The target is a bacterial protein containing a DUF6915 domain, and the binder is a nanobody.

Target sequence: MAHPYHHAVSSARTFGGQPEEYLPIHNWFDQTKAHLPDVRHRALLHSSFGIFLCEQVFGATLTLATGRQVPVRLIGEQHVREDMGGEIPTVQDWLGDLPLRPWMTRGAARLSEEGT

Starting nanobody sequence: QVQLQESGGGLVQAGGSLRLSCAASGSSSILYAMGWYRQAPGKEREFVAGINYGGNANYADSVKGRFTISRDNAKNTVYLQMNSLKPEDTAVYYCAVATEPIFISLIGLSELYNYWGQGTQVTVSS

Backbone model:
Amino acid sequence: MAHPYHHAVSSARTFGGQPEEYLPIHNWFDQTKAHLPDVRHRALLHSSFGIFLCEQVFGATLTLATGRQVPVRLIGEQHVREDMGGEIPTVQDWLGDLPLRPWMTRGAARLSEEGT
Amino acid sequence: QVQLQESGGGLVQAGGSLRLSCAASGSSSILYAMGWYRQAPGKEREFVAGINYGGNANYADSVKGRFTISRDNAKNTVYLQMNSLKPEDTAVYYCAVATEPIFISLIGLSELYNYWGQGTQVTVSS
């Protein structure tokens, strides 16, 4: 499991600036470790949807101390690819085989009755 | 934990300018959002401007085009440049920060800011 500083060094190497400027973004992707103690915590944010959420939190660009603007999407893609073997999974990739549970649907009884 | 120190308030004539600063110190918490609120006598505290870690800002309609928020992430400092000041801008201005992530669309919700400064008075004479 990569530490956020490793990702921050990669970001600084790729986009300029200092690793410390990128740490809050990379820490944000890994915050889910507090909620699930193994690599499955990545199902929550290590996805194309997680990258979209990252942009909602940090904005479209990160402005470095030098004034250079870095697209947050690219920073997020770099984090996810580094952790996911070069891939950016979708939510479907993560959750597509998750068994449906009764609590997931309010209409579970109706769906069973319809049989489709 | 986080301590906020505002500065830059004062008395200014209408049409003039002021620059407010707020430095955050204390714990190593990430400052995901920083913002400015204001409260005039007898009125509720209102949102003025907010800025996220990436430098993206939102403004109240009443200050758009006249005020500019900025931040220096290395210094954990937020600034409010106030131009073309009007008597209606007279208020106590409060700095606020959020140490938890906030969506940019919600940056004006005061409930999401968990540390607040003591305020600095801005008085605009006509």

The site on the target is largely helical. One stretch supplies Glu21, Pro24 and Trp28, and another supplies Leu53, Gln56, Val57 and Phe58. The second leads through a loop at Gly59 into a strand carrying Thr61, Leu62 and Thr63. Residues are numbered sequentially along each chain, not by an antibody scheme.

The starting nanobody meets this surface with all three of its complementarity-determining regions (CDRs). It uses Ile30 and Tyr32 from CDR1; Asn52, Tyr53, Gly54 and Asn56 from CDR2; and Pro101, Phe103 and Ile104 from CDR3.

All structures and changes in binding described here come from computational prediction, with no laboratory measurement. Each design is made from, and compared with, the current lead, which at first is the starting nanobody.

## Design 1: Pro101

Mutating proline 101 to leucine in CDR3 is expected to reduce affinity sharply. The proline rests against the target's Trp28 and Val57, whereas the leucine variant cannot be placed on the target with confidence. Leucine is hydrophobic too, so nonpolar character alone seems insufficient. Proline's compact ring may fit the space better, and its restricted backbone may help shape the loop.

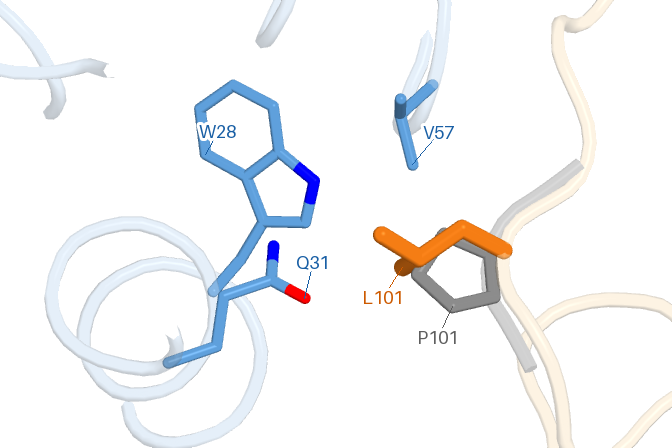
Proline 101 to leucine near target Trp28, Gln31 and Val57, with the old side chain in gray, the new one in orange and target residues in blue. These views use one predicted model apiece and draw its polar contacts as dashes; a bond that most other predictions lack is treated as absent in the text.

## Design 2: Asn52 and Phe103

Combining asparagine 52 to aspartate with phenylalanine 103 to tryptophan is predicted to be strongly deleterious. In the lead, Asn52 hydrogen-bonds to the backbone of target Val57 and Phe58, while Phe103 lies against target Leu53, Gln56 and Val57. No reliable binding arrangement emerges for the variant. One mutation adds charge and the other bulk, and this design cannot separate their effects.

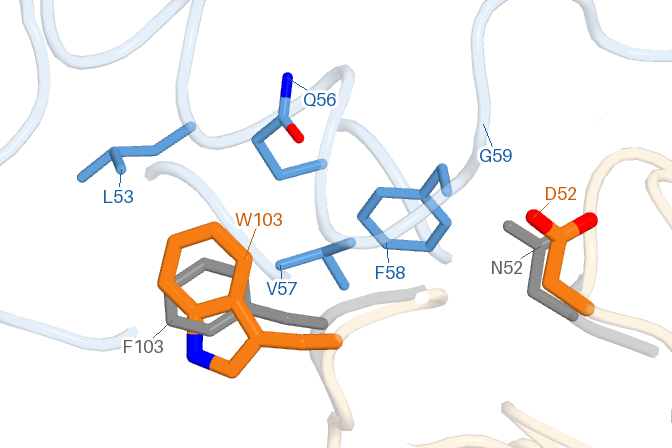
Asparagine 52 to aspartate and phenylalanine 103 to tryptophan, with target Leu53, Gln56, Val57, Phe58 and Gly59.

## Design 3: Asn52 and Phe103

Asparagine 52 to aspartate, now paired with phenylalanine 103 to valine, is also expected to reduce affinity greatly. The complex is again too uncertain for new contacts to be read. Valine may be too short to span the target patch that Phe103 covers, but the aspartate shared with design 2 could account for both results.

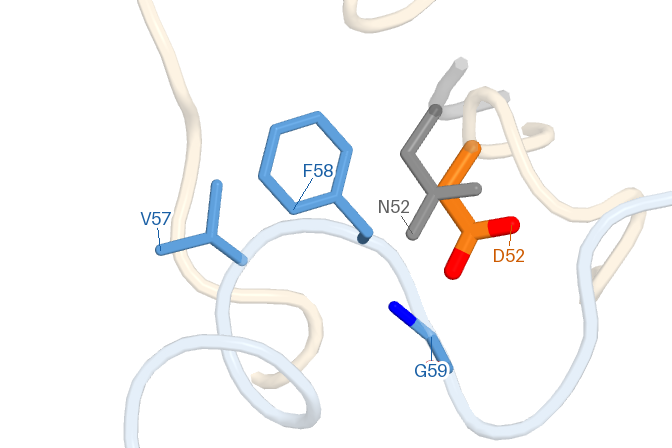
Asparagine 52 to aspartate beside target Val57, Phe58 and Gly59.

## Design 4: Asn52

On its own, asparagine 52 to aspartate is predicted to be highly deleterious, and it leaves the nanobody without a well-defined position on the target. Asparagine's amide can donate hydrogen bonds to backbone carbonyls, such as those exposed where the target helix ends at Val57 and Phe58. Aspartate is similar in shape but is negatively charged and cannot donate, which probably explains the loss. Since this mutation is sufficient, designs 2 and 3 say little about position 103.

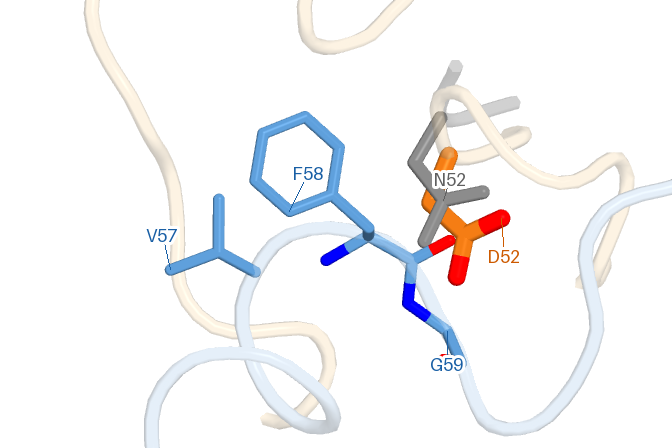
The single mutation asparagine 52 to aspartate, with target Val57, Phe58 and Gly59.

## Design 5: Tyr32 and Asn52

A large drop in affinity is expected when tyrosine 32 to arginine accompanies asparagine 52 to leucine. Both original side chains touch the target's Phe58, and the variant yields no trustworthy complex. Leucine cannot make the side-chain hydrogen bonds of Asn52, while arginine replaces an aromatic ring with a flexible, charged group. Either change could be responsible.

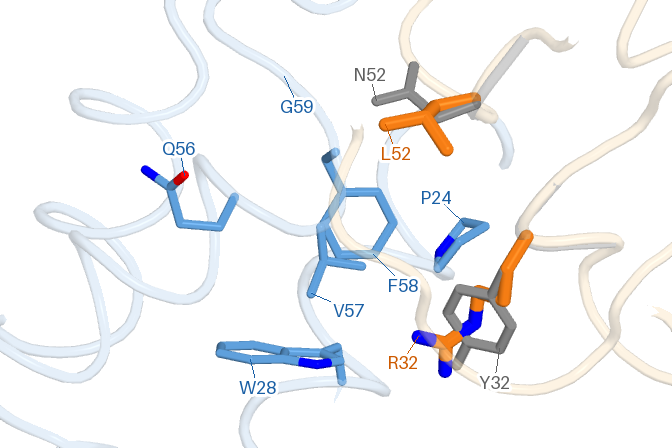
Tyrosine 32 to arginine and asparagine 52 to leucine, overlaid on the earlier design's pose, with target Pro24, Trp28, Gln56, Val57, Phe58 and Gly59.

## Design 6: Pro101

Changing proline 101 to phenylalanine is predicted to be severely deleterious. An aromatic ring might seem a natural partner for the target's Trp28, but the proline's contacts with Trp28 and Val57 give way to an uncertain complex. As with leucine, a larger side chain and a freer backbone are both plausible causes.

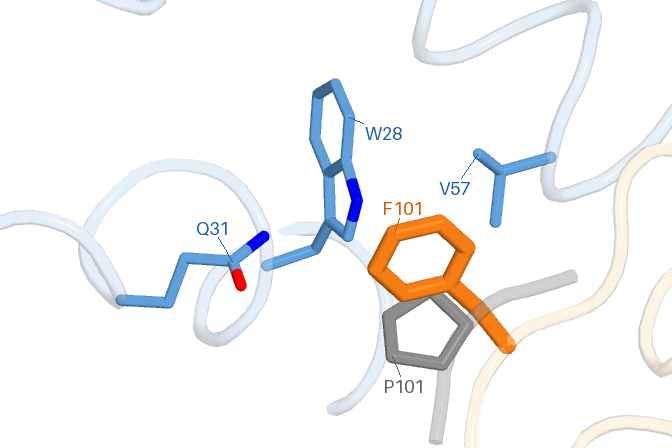
Proline 101 to phenylalanine near target Trp28, Gln31 and Val57.

## Design 7: Glu100

Glutamate 100 to histidine is predicted to be neutral. Neither residue makes a persistent contact with the target, even though the position adjoins Pro101 in CDR3. The negative charge here appears to matter little. The starting nanobody remains the lead.

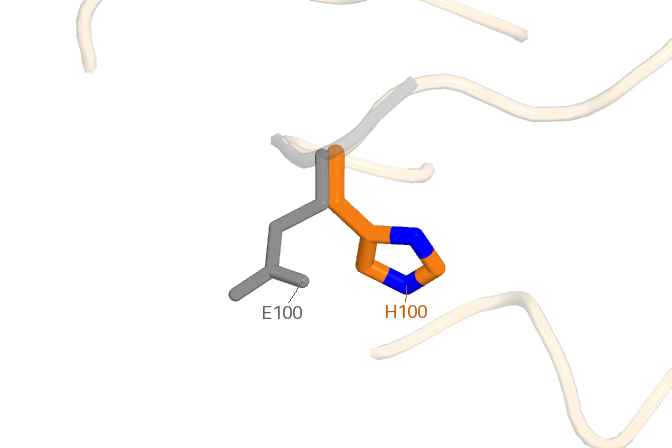
Glutamate 100 to histidine, with no target residue near enough to show.

## Design 8: Asn52

Replacing asparagine 52 with phenylalanine is expected to reduce affinity substantially. The ring could in principle stack with the target's Phe58, but it cannot reproduce asparagine's hydrogen bonds to the target backbone, and no dependable complex is obtained. Aspartate, leucine and phenylalanine all lack a side-chain donor, which suggests that donation is what this position needs.

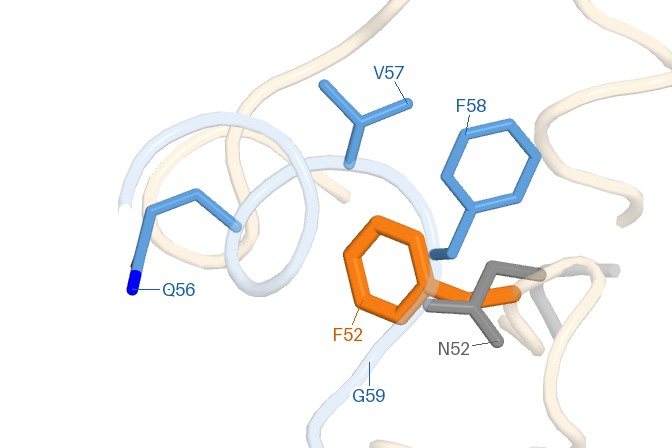
Asparagine 52 to phenylalanine, with target Gln56, Val57, Phe58 and Gly59.

## Design 9: Phe103

The mutation phenylalanine 103 to glycine is predicted to be strongly deleterious. It removes the ring that covers target Leu53, Gln56 and Val57, and the nanobody's placement becomes unreliable. With position 103 now changed alone, the result suggests that this packing matters, although glycine may also loosen CDR3.

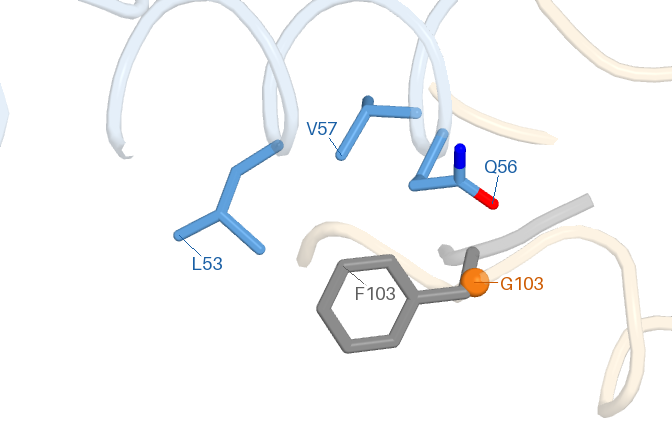
Phenylalanine 103 to glycine opposite target Leu53, Gln56 and Val57.

## Design 10: Asn56

Mutating the nanobody's asparagine 56 to tyrosine is expected to enhance affinity. The asparagine hydrogen-bonds to the backbone of target Phe58 and Thr61 and touches Gly59. The tyrosine keeps no lasting contact, while the nanobody's Ile104 newly settles against target Gly59. A small shift in how the loops sit may be involved, but the contacts do not fully explain the gain. This design becomes the current lead, and Tyr56 is carried forward.

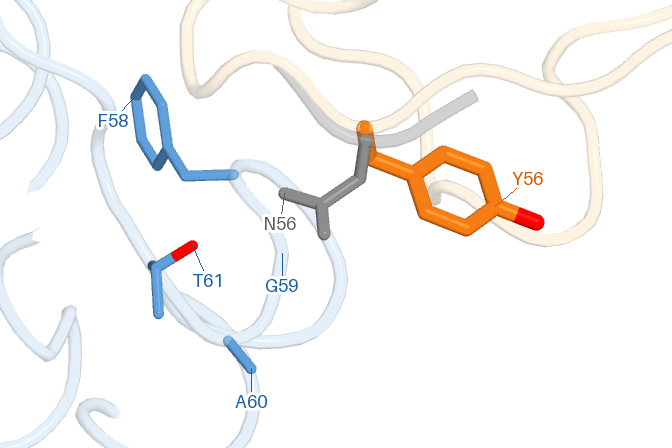
Asparagine 56 to tyrosine, with target Phe58, Gly59, Ala60 and Thr61.

## Design 11: Ile30 and Tyr32

Together, isoleucine 30 to methionine and tyrosine 32 to leucine are expected to reduce affinity markedly. In the lead, Ile30 contacts target Pro24 and Asn27, and Tyr32 contacts target Phe58. The variant's binding mode is unresolved. Both replacements are hydrophobic, so the loss may reflect shape, whether that of the longer methionine or of a leucine in place of a flat ring.

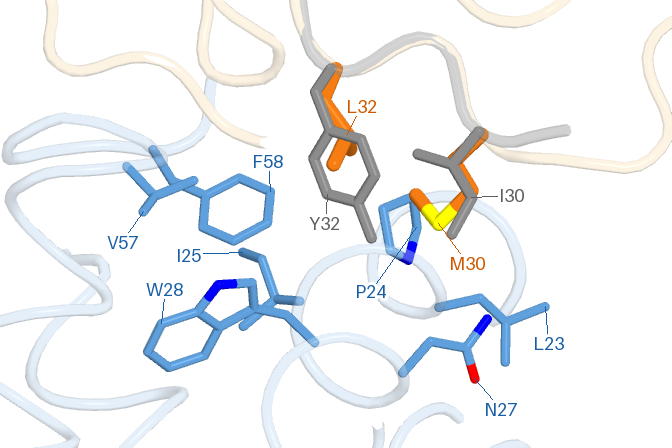
Isoleucine 30 to methionine and tyrosine 32 to leucine, overlaid on the earlier design's pose, with target Leu23, Pro24, Ile25, Asn27, Trp28, Val57 and Phe58.

## Design 12: Ile30

Isoleucine 30 to valine is predicted to be beneficial. Valine, one carbon smaller, keeps the contact with target Pro24 and gives up the one with Asn27. A shorter branched side chain may sit more comfortably against this helix. The design takes over as the current lead, carrying Val30 and Tyr56.

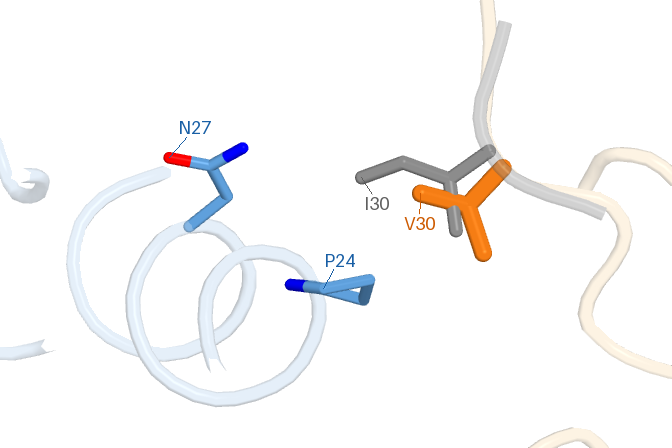
Isoleucine 30 to valine beside target Pro24 and Asn27.

## Design 13: Val30 and Glu100

Valine 30 to threonine, together with glutamate 100 to histidine, is expected to enhance affinity. Threonine has nearly valine's shape and still rests on target Pro24, while position 100 again makes no sustained contact. These unchanged contacts do not explain the improvement. The histidine is predicted to be neutral in design 7, but that is a different background, so neither mutation can be credited alone. Both are kept, and the current lead now has Thr30, Tyr56 and His100.

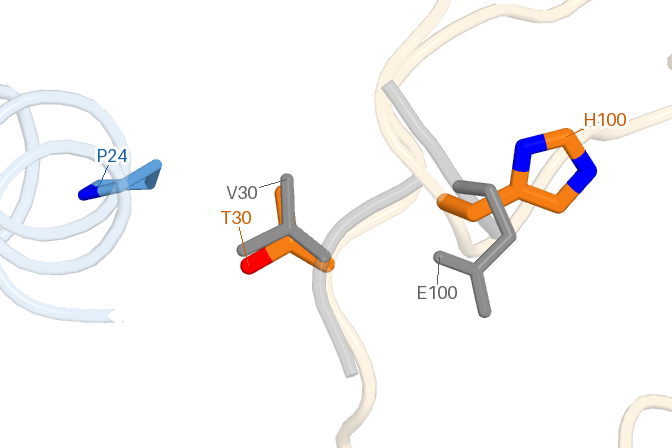
Valine 30 to threonine and glutamate 100 to histidine, with target Pro24.

## Design 14: Ile102

A steep loss of affinity is predicted for isoleucine 102 to tryptophan. Both side chains only graze target Gln56 and Val57, and the nanobody's Ile104 gains a contact with Val57, so the contacts offer no clear cause. A bulky residue between Pro101 and Phe103 may disturb the loop that presents them.

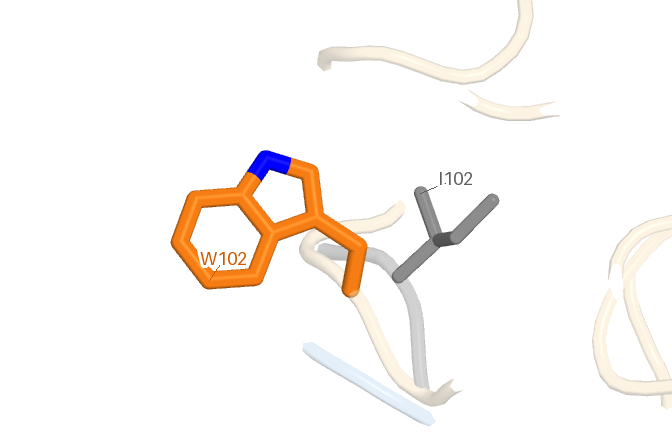
Isoleucine 102 to tryptophan, with no target residue close enough to be drawn.

## Design 15: Gly54 and Pro101

The pairing of glycine 54 to phenylalanine with proline 101 to alanine is predicted to be highly deleterious. In the current lead, Gly54 forms a main-chain hydrogen bond with target Thr63, and Pro101 lies against target Trp28. The variant cannot be positioned reliably. A ring at 54 could obstruct the close approach to the target strand, and alanine lacks proline's rigidity, but their contributions cannot be separated.

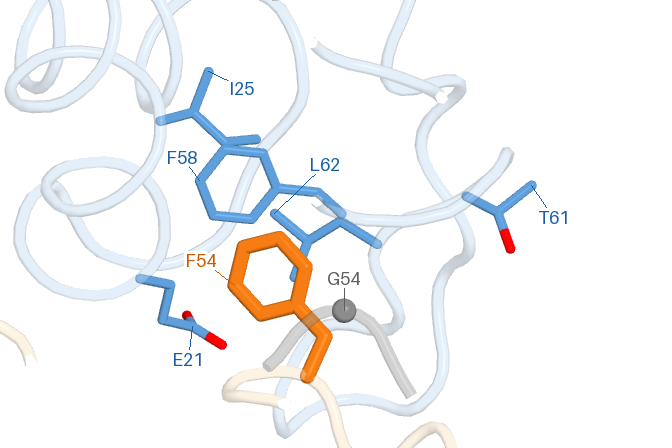
Glycine 54 to phenylalanine, with target Glu21, Ile25, Phe58, Thr61 and Leu62.

## Design 16: Ala57 and Leu106

Changing the nanobody's alanine 57 to threonine and leucine 106 to glycine is expected to leave affinity about the same. Neither position engages the target consistently, before or after. The nanobody's Ile104 loses its contact with target Gly59, which suggests that this contact is not essential. The mutations are not kept.

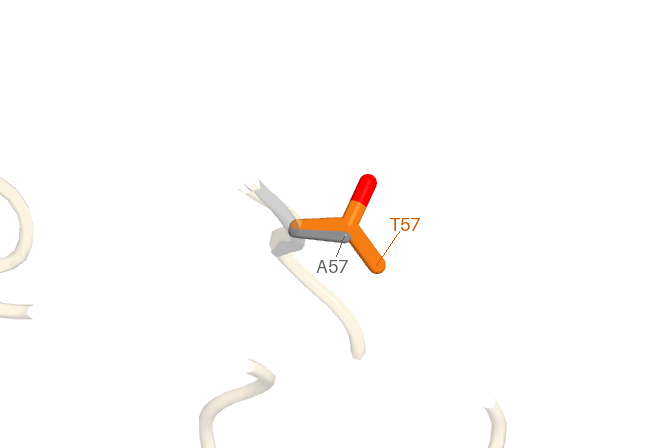
Alanine 57 to threonine, with no target residue within drawing range.

## Design 17: Asn58

The nanobody mutation asparagine 58 to aspartate is predicted to be neutral, and the lead is unchanged. Neither side chain has a stable partner on the target. The contrast with design 4 shows how the same substitution can have very different predicted effects, depending on whether the amide is used at the interface.

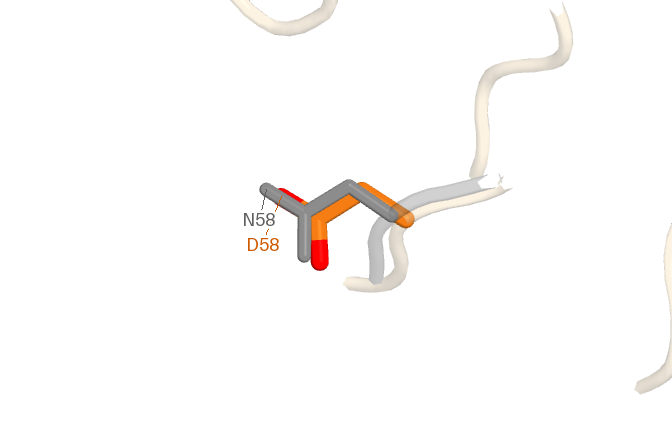
Asparagine 58 to aspartate, with no target residue nearby to show.

## Design 18: Tyr32 and Ile102

Tyrosine 32 to histidine, combined with isoleucine 102 to arginine, is expected to reduce affinity greatly. In the lead, Tyr32 leans on target Phe58 and Ile102 brushes target Gln56 and Val57, but the variant gives no convincing complex. Histidine offers a smaller, more polar ring, and arginine brings length and charge to an already sensitive position. Either could contribute.

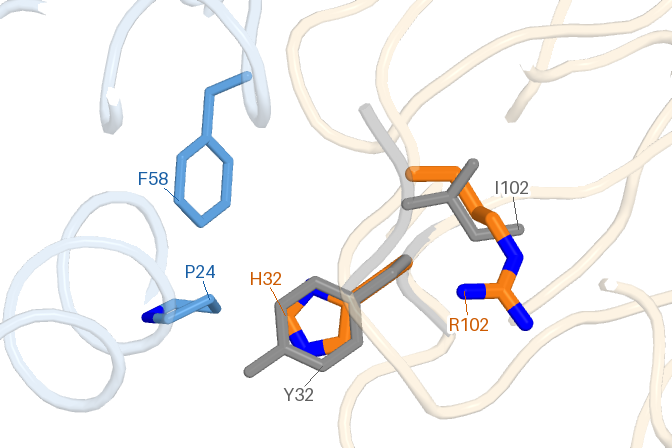
Tyrosine 32 to histidine and isoleucine 102 to arginine, overlaid on the earlier design's pose, with target Pro24 and Phe58.

## What the target favors

The best design overall is design 13, which differs from the start by isoleucine 30 to threonine, asparagine 56 to tyrosine and glutamate 100 to histidine. It is expected to have much higher affinity than the starting nanobody, although its modelled interface is only moderately confident.

Final nanobody sequence: QVQLQESGGGLVQAGGSLRLSCAASGSSSTLYAMGWYRQAPGKEREFVAGINYGGYANYADSVKGRFTISRDNAKNTVYLQMNSLKPEDTAVYYCAVATHPIFISLIGLSELYNYWGQGTQVTVSS

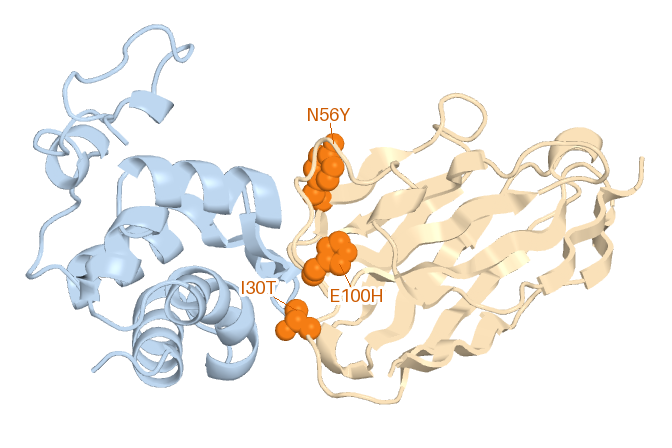
The final complex, with the target in pale blue, the nanobody in pale orange and the side chains that differ from the start as orange spheres.

The predictions favor a nanobody that covers the target's hydrophobic patch and hydrogen-bonds to the backbone around it. The clearest preferences are for asparagine at 52, bonding to target Val57 and Phe58; a compact, rigid proline at 101, against Trp28; and a sizable nonpolar side chain at 103, where phenylalanine covers Leu53, Gln56 and Val57.

Other nanobody residues complete the modelled interface. Tyr32 contacts target Phe58 and Gly54 bonds to the main chain of Thr63, though neither is mutated alone. Tyr53 touches target Pro24, Phe58 and Leu62 and bonds to the backbone of Glu21, while Ile104 bonds to the backbone of Gln56. These two are never varied.

The predicted gains arise at the margins, with a small branched residue at nanobody position 30 against target Pro24, and tyrosine at 56 despite its lack of steady contact. Positions 57, 58, 100 and 106 appear to tolerate the changes tried. The predictions argue against losing the amide at 52, placing bulky residues at 101 or 102, or removing the side chain at 103.